# Nanobody mutations against a ribbon-helix-helix protein

The target was a ribbon-helix-helix domain-containing protein from Alphaproteobacteria.

Target sequence: MLNLDDAKLEKHSVTIAGHRTSISLEKGFWRHLRRLAKEQDLSMNELVRLIDEARTGSLSGALRAFVLQSLEKAQ

Starting nanobody, numbered sequentially: DVQLVESGGGLVQAGGSLRLSCAASGFTVRDYLMYWGRQAPGKGREWVSDISGGKGNTYYASSVKGRFTISRDNAKNTLYLQMNNLKPEDTALYYCVKAELVGVIVDRVWGQGTQVTVSS

Predicted complex (target, then binder):
């Protein structure tokens, strides 16, 4: 069943590089990021910091790629 | 080949200070996210503080912010935790961790830990 509420952009503040940064992602991506962080015993901020440290492009793009690749691995 | 060895724990009175060390081998501390965790008797593991790879940006749990300072000495390949104004609630086994994102999995290497006991 397609849940189009997941397409709504949400802005969340995270602490990166010693200061607060606002990130906009679709609601469904935030839900999965929270779940994936919990599965690895991490806070959302810790997971975002690890992804930010590893990225080569935009943070938003890296966060979406992380969710996509995690879902593909779960198959 | 990767090893983390903590030291500097002990018994201290409330209000006192300790400095924990984590000597690392098999990798360069500056290149990785490093953190301190702790585990009190009968409780789960608690993240305390981390320092990012590269730039060395630092972050703290609300329960220790203003009292604890994480740092590293890149020449000695050693991570530190300065703990000031210690409280009985800070009593725990303290351990350092090397963390790295490998694909979508957070890979961690754990030290054995050093005991900190704070008496009232």
């Amino acid at each position: 069943m397609l849940n189009l509420d997941d397409a709504k952009l949400e802005k969340h503040s995270v602490t990166i590089a010693g200061h607060r940064t606002s990130i906009s992602l679709e609601k469904g991506f935030w839900r999965h990021l929270r779940r994936l962080a919990k599965e690895q015993d991490l806070s959302m901020n810790e997971l975002v910091r690890l992804i930010d440290e590893a990225r080569t492009g935009s943070l938003s793009g890296a966060l979406r790629a992380f969710v996509l690749q995690s879902l593909e691995k779960a198959q | 080949d990767v090893q983390l060895v903590e030291s500097g724990g002990g018994l201290v009175q409330a209000g006192g200070s300790l400095r924990l060390s984590c000597a690392a081998s098999g990798f360069t501390v500056r290149d990785y996210l490093m953190y301190w965790g702790r585990q009190a008797p009968g409780k789960g593991r608690e993240w305390v503080s981390d320092i990012s790879g590269g730039k060395g940006n630092t972050y703290y749990a609300s329960s220790v912010k203003g009292r604890f300072t994480i740092s590293r000495d890149n020449a000695k390949n050693t991570l530190y935790l300065q703990m000031n104004n210690l409280k009985p609630e800070d009593t725990a086994l303290y351990y350092c961790v090397k963390a790295e994102l490998v694909g979508v999995i957070v890979d961690r290497v754990w030290g054995q830990g050093t005991q900190v006991t704070v008496s009232s």

All structures and effects on binding described here were computed, and none was tested by experiment.

## Design 1: Val106 to Gln, Arg108 to His

These two CDR3 mutations were far inferior by the score to the starting baseline. Val106 had rested against target Gln40, Leu42 and Leu50, while Arg108 had hydrogen-bonded to the target's Gln40 backbone. The variant could not be placed reliably. A polar glutamine beside two leucines, the shorter reach of histidine, or both may have been responsible.

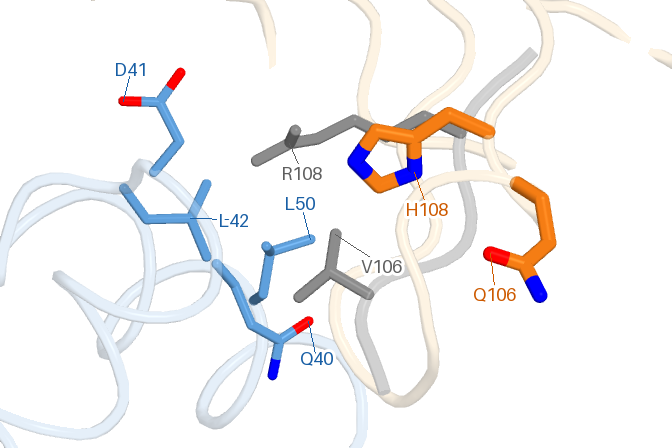
Val106 to Gln and Arg108 to His on the earlier pose (old side chains gray, new orange), with target Gln40, Asp41, Leu42 and Leu50 in blue. Here and below, any dashes link polar atoms that lie close in one sampled model; the text follows the consensus of the predictions, so the two can differ.

## Design 2: Gly53 to Asn, Leu101 to Phe, Val106 to Met

By the score, this combination was far superior, and it became the baseline. Leu101 had touched target Ile51 and Phe66, whereas Phe101 met target Leu50 and Phe66, a hydrophobic patch that plausibly suits a broad ring. Asn53 lacked the glycine's backbone hydrogen bond to target Glu53, and Met106 kept a backbone bond to target Gln40 but lost valine's packing. No single mutation could be credited.

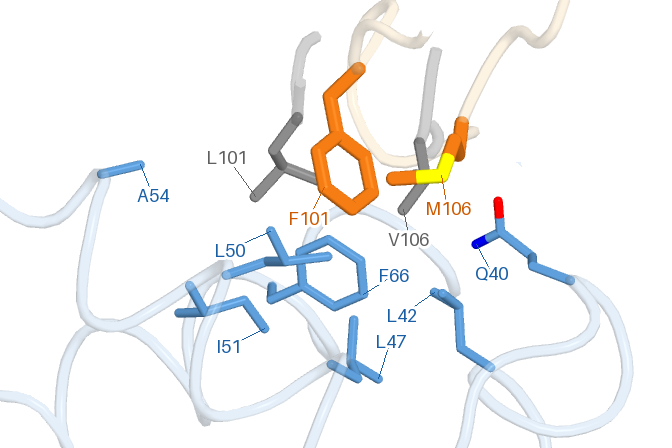
Val106 to Met and Leu101 to Phe beside target Gln40, Leu42, Leu50, Ile51 and Phe66.

## Design 3: Phe101 to Leu, Ile105 to Arg

Returning Phe101 to Leu while changing Ile105 to Arg proved far inferior to the new baseline. No dependable complex emerged. The ring against target Leu50 and Phe66 was gone, and a positive charge replaced a residue that had grazed target Gln40 and Lys73, possibly repelling the lysine.

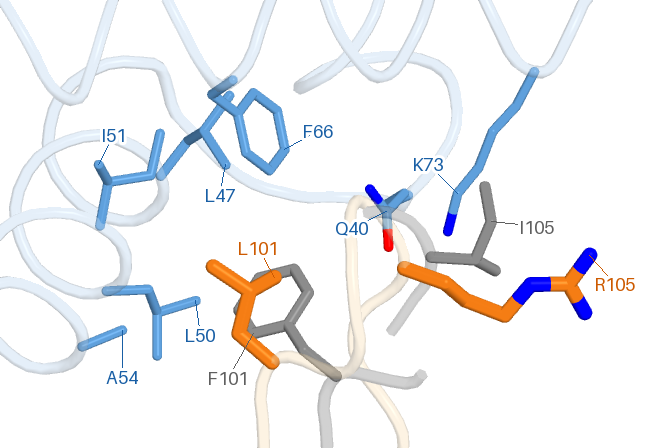
Phe101 to Leu and Ile105 to Arg with target Gln40, Leu50, Phe66 and Lys73.

## Design 4: Asp50 to Gln, Ile105 to Ser

The score rated this pair far inferior. In CDR2, Asp50 had formed a salt bridge with target Arg49, and neutral glutamine offered a hydrogen bond and packing instead. Ser105 stayed peripheral. The nanobody shifted, its framework Trp47 leaving target Leu42 and Glu46 for Ala17 and Arg49, which suggested that the charge pair had helped to orient it.

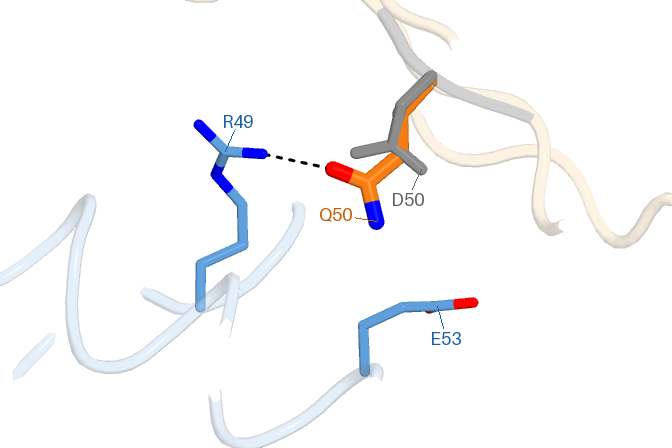
Asp50 to Gln near target Arg49 and Glu53, with the old binder overlaid on the new pose.

## Design 5: Ser52 to Arg, Val104 to Phe, Ile105 to Leu

Together these mutations scored as far inferior to the baseline, and the nanobody's placement was uncertain. Ser52 and Ile105 had only brushed the target, but Val104 had nestled against target Phe66, Gln69 and Ser70, its backbone bonded to target Gln40. Phenylalanine may have been too bulky for that space.

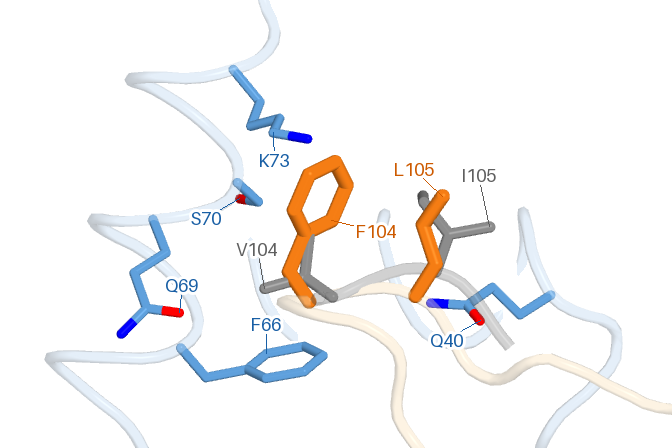
Val104 to Phe and Ile105 to Leu among target Gln40, Phe66, Gln69, Ser70 and Lys73.

## Design 6: Leu33 to Ile, Val102 to Gln, Ile105 to His

The result was far inferior by the score. In CDR1, Ile33 still lay against target Leu50, and in CDR3, His105 still skimmed target Gln40. Gln102 lost a faint contact with target Lys73, and binder Trp47 left target Leu42. These modest changes did not explain so large a drop.

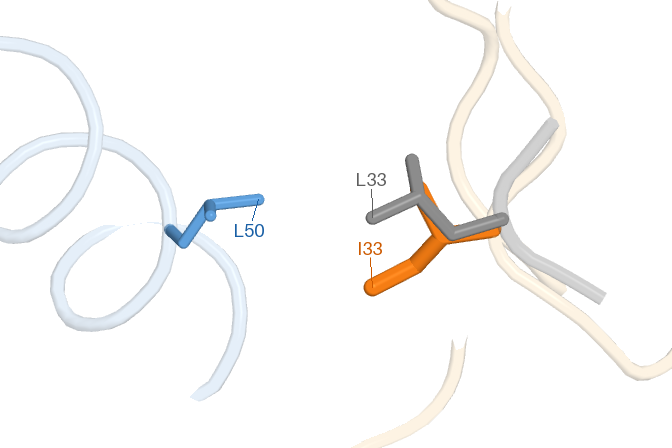
Leu33 to Ile next to target Leu50.

## Design 7: Phe101 to Ser, Val104 to Thr

Changing Phe101 to Ser and Val104 to Thr gave a far inferior score and no reliable binding geometry. Both original side chains had leaned on target Phe66. Serine removed a large nonpolar surface, and threonine swapped a methyl for a hydroxyl, probably a poor match for this hydrophobic patch.

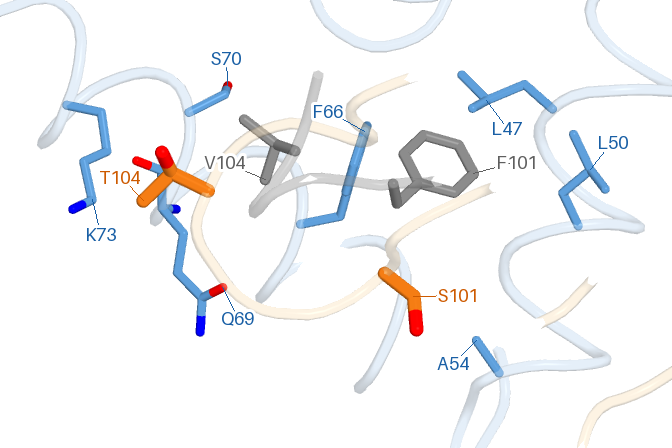
Phe101 to Ser and Val104 to Thr facing target Leu50, Phe66, Gln69 and Ser70.

## Design 8: Met106 to Val

Reverting Met106 to Val was superior by the score, giving a baseline that retained Asn53 and Phe101. The backbone bond to target Gln40 persisted, and valine regained packing against target Gln40, Leu42 and Leu50. Its compact, branched shape apparently fitted better than flexible methionine. Elsewhere, target Glu53 gained packing from binder Leu33 and hydrogen bonds from binder Asn53.

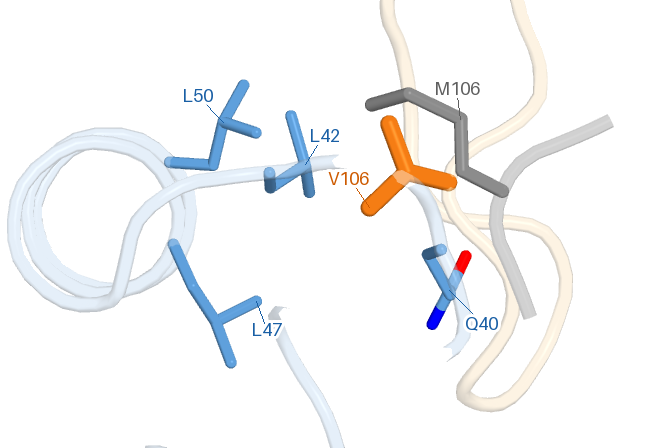
Met106 to Val beside target Gln40, Leu42, Leu47 and Leu50.

## Design 9: Leu33 to Trp, Phe101 to Tyr, Val106 to Pro

This triple mutant was far inferior in score, with no trustworthy model of the complex. In the baseline, Phe101 now touched target Leu47, Leu50, Ile51, Ala54 and Phe66, likely unwelcoming surroundings for a hydroxyl. Proline, lacking a backbone NH, could have disrupted the bond to target Gln40, and tryptophan might have crowded target Leu50 and Glu53.

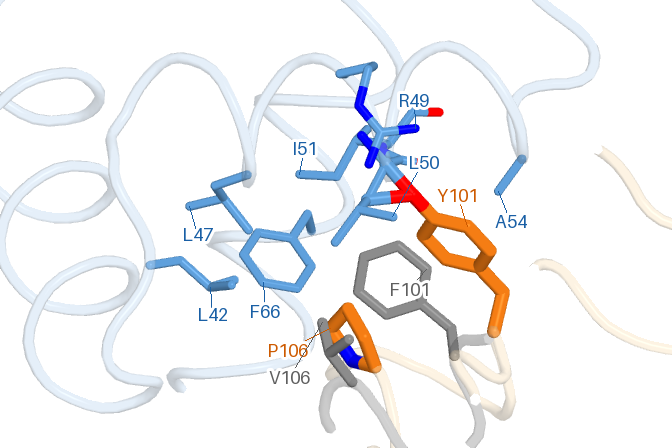
Phe101 to Tyr and Val106 to Pro with target Leu42, Leu47, Leu50, Ile51 and Phe66.

## Design 10: Tyr59 to Pro

Tyr59 to Pro was inferior by the score. The CDR2 tyrosine had lain against target Thr15 and Arg49, whereas proline reached only target Ala17. New hydrogen bonds, from binder Ser52 to target Glu53 and from binder Arg108 to the target's Asp41 backbone, apparently did not offset losing the ring and some contacts of binder Trp47 and Asn53.

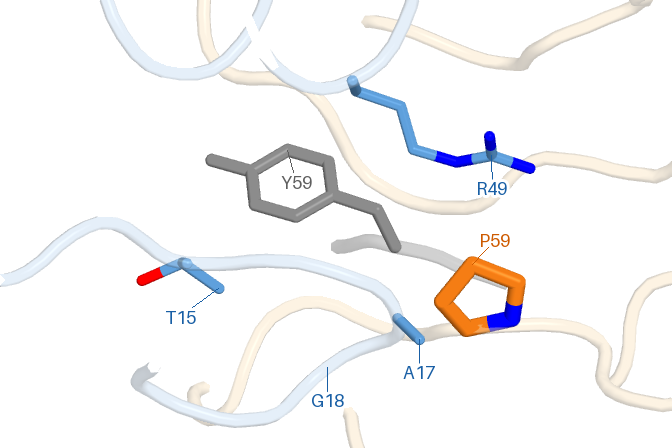
Tyr59 to Pro near target Thr15, Ala17, Gly18 and Arg49.

## Design 11: Phe101 to Tyr, Ile105 to Tyr

With both tyrosines, the score was far inferior and the binding mode unresolved. Ile105 had made only glancing contact with target Gln40, while Phe101 had occupied the hydrophobic patch. Burying a hydroxyl there was again a plausible cost, although Tyr101 was never tried alone.

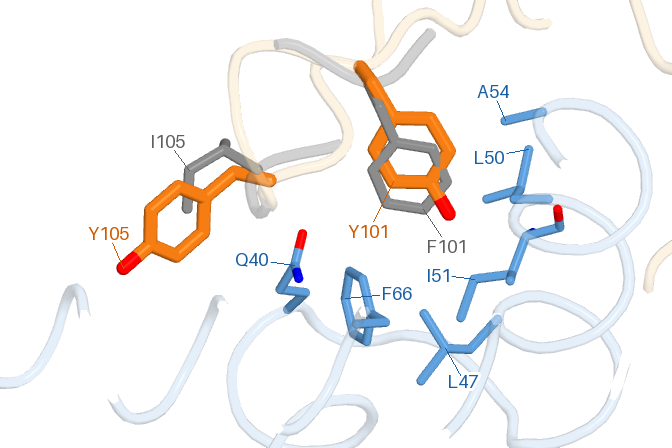
Phe101 to Tyr and Ile105 to Tyr with target Gln40, Leu47, Leu50, Ile51 and Phe66.

## Design 12: Arg108 to Asp

On its own, Arg108 to Asp was far inferior by the score, leaving no convincing placement. Arginine had hydrogen-bonded to the target's Gln40 backbone and lain along target Leu42. Aspartate is short and cannot donate that bond, and nearby target Asp41 may have repelled it.

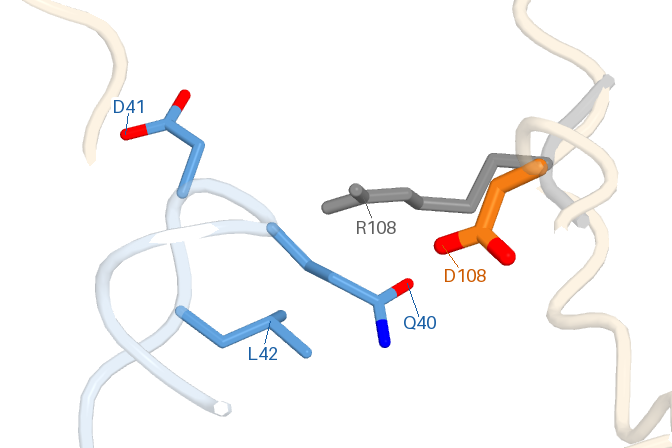
Arg108 to Asp, overlaid on the earlier pose, by target Gln40, Asp41 and Leu42.

## Design 13: Leu33 to Met, Asn53 to Arg, Phe101 to Leu

Against the baseline, this set scored as far inferior. Leu101 kept target Ile51 and Phe66 but lost Leu47, Leu50 and Ala54, suggesting that it underfilled the patch. Met33 held only target Leu50, while Arg53 bonded to the backbone of target Glu53. Binder Asp50 also came close to target Glu46, a potentially repulsive pairing.

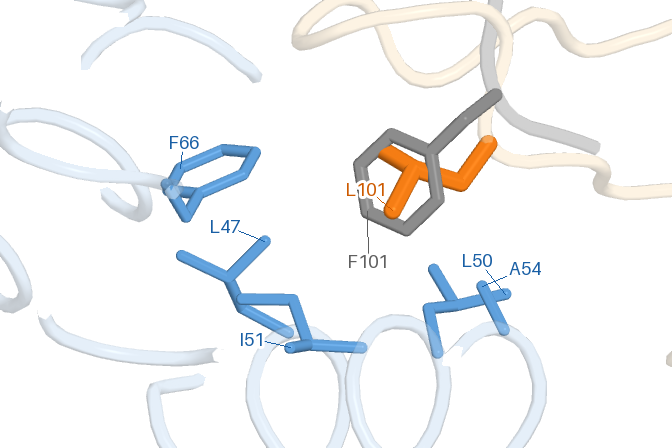
Phe101 to Leu amid target Leu47, Leu50, Ile51, Ala54 and Phe66.

## Design 14: Leu33 to Phe, Asn53 to Ala

Leu33 to Phe with Asn53 to Ala was superior by the score, and both entered the baseline. Phe33 touched target Leu50 and Glu53 as leucine had, perhaps covering them more fully. Ala53 kept the backbone hydrogen bond to target Glu53, so asparagine's additional bond seemed dispensable. Either mutation could have supplied the gain.

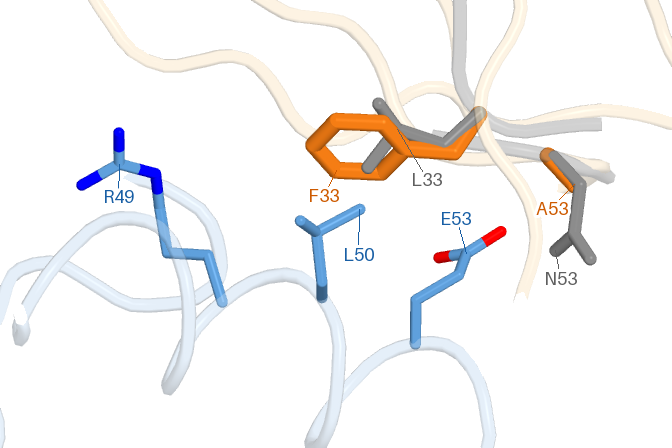
Leu33 to Phe and Asn53 to Ala beside target Arg49, Leu50 and Glu53.

## Design 15: Phe33 to Tyr, Asp50 to His, Ile105 to Gln

These mutations produced an inferior score. Tyr33 preserved packing against target Leu50 and Glu53, and Gln105 remained marginal, but His50 scarcely reached target Arg49. The lost salt bridge was a likely contributor, despite a new hydrogen bond from binder Tyr35 to target Glu46.

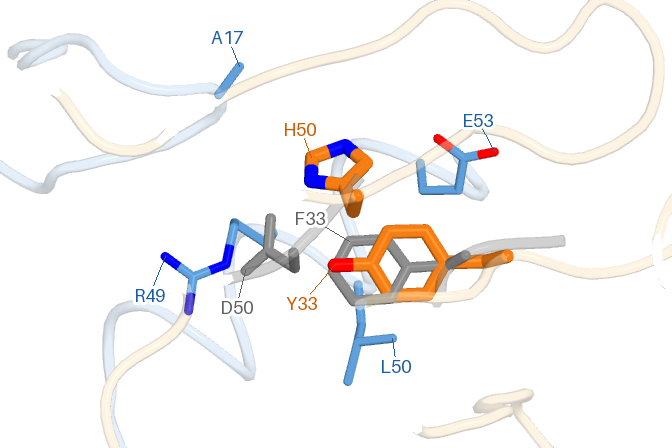
Phe33 to Tyr and Asp50 to His with target Ala17, Arg49, Leu50 and Glu53.

## Design 16: Tyr59 to Arg, Arg108 to His

By the score, this pair was far inferior. Arg59 traded tyrosine's packing against target Thr15 and Arg49 for contact with target Ala17 and salt bridges to target Asp52 and Glu53, but sat near the like-charged Arg49. His108 still bonded to the target's Gln40 backbone but lost target Leu42. The nanobody shifted, and the new charge pairs apparently could not compensate.

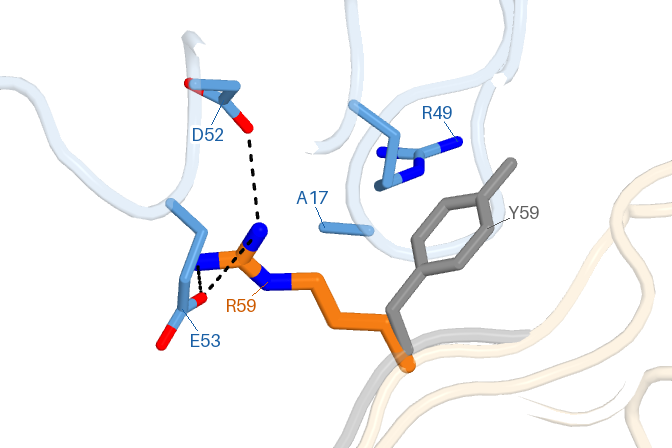
Tyr59 to Arg near target Ala17, Arg49, Asp52 and Glu53, with the old binder overlaid on the new pose.

## The resulting nanobody: Leu33 to Phe, Gly53 to Ala, Leu101 to Phe

Design 14 was the best overall, far superior to the start by the score, with a confidently predicted interface.

Final sequence: DVQLVESGGGLVQAGGSLRLSCAASGFTVRDYFMYWGRQAPGKGREWVSDISAGKGNTYYASSVKGRFTISRDNAKNTLYLQMNNLKPEDTALYYCVKAEFVGVIVDRVWGQGTQVTVSS

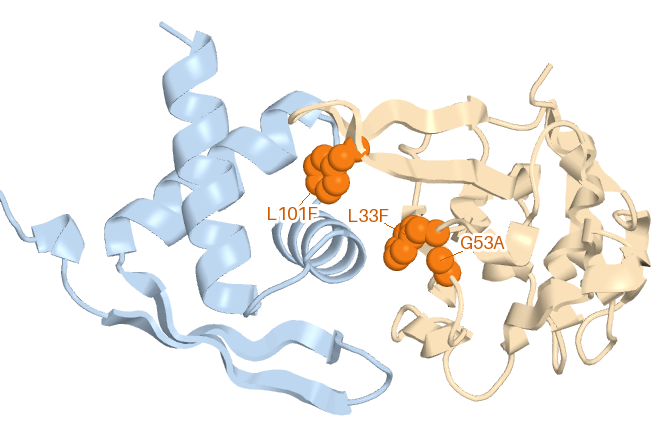
The final complex, with the target pale blue, the binder pale orange and side chains differing from the start as orange spheres.

## What the predictions favored

The predictions favored close nonpolar cover of the target's helical surface around Leu50 and Phe66. On the binder, that meant phenylalanine at 101, compact valines at 104 and 106 with backbones bonded to target Gln40, and Phe33 accompanied by a small Ala53. Around this core, they favored keeping binder Asp50 paired with target Arg49, Tyr59 against target Thr15 and Arg49, and the long Arg108 reaching target Gln40 and Leu42. Binder Trp47 and Asn57 also made contacts but were never varied.

Single mutations argued against Met106, Pro59 and Asp108 in the binder. Evidence from combinations, which was less certain, argued against smaller or hydroxyl-bearing residues at 101, bulky or polar ones at 104, and losing the negative charge at 50. Every design that replaced binder Ile105 was also inferior despite that residue's slight contacts, though other mutations were always present.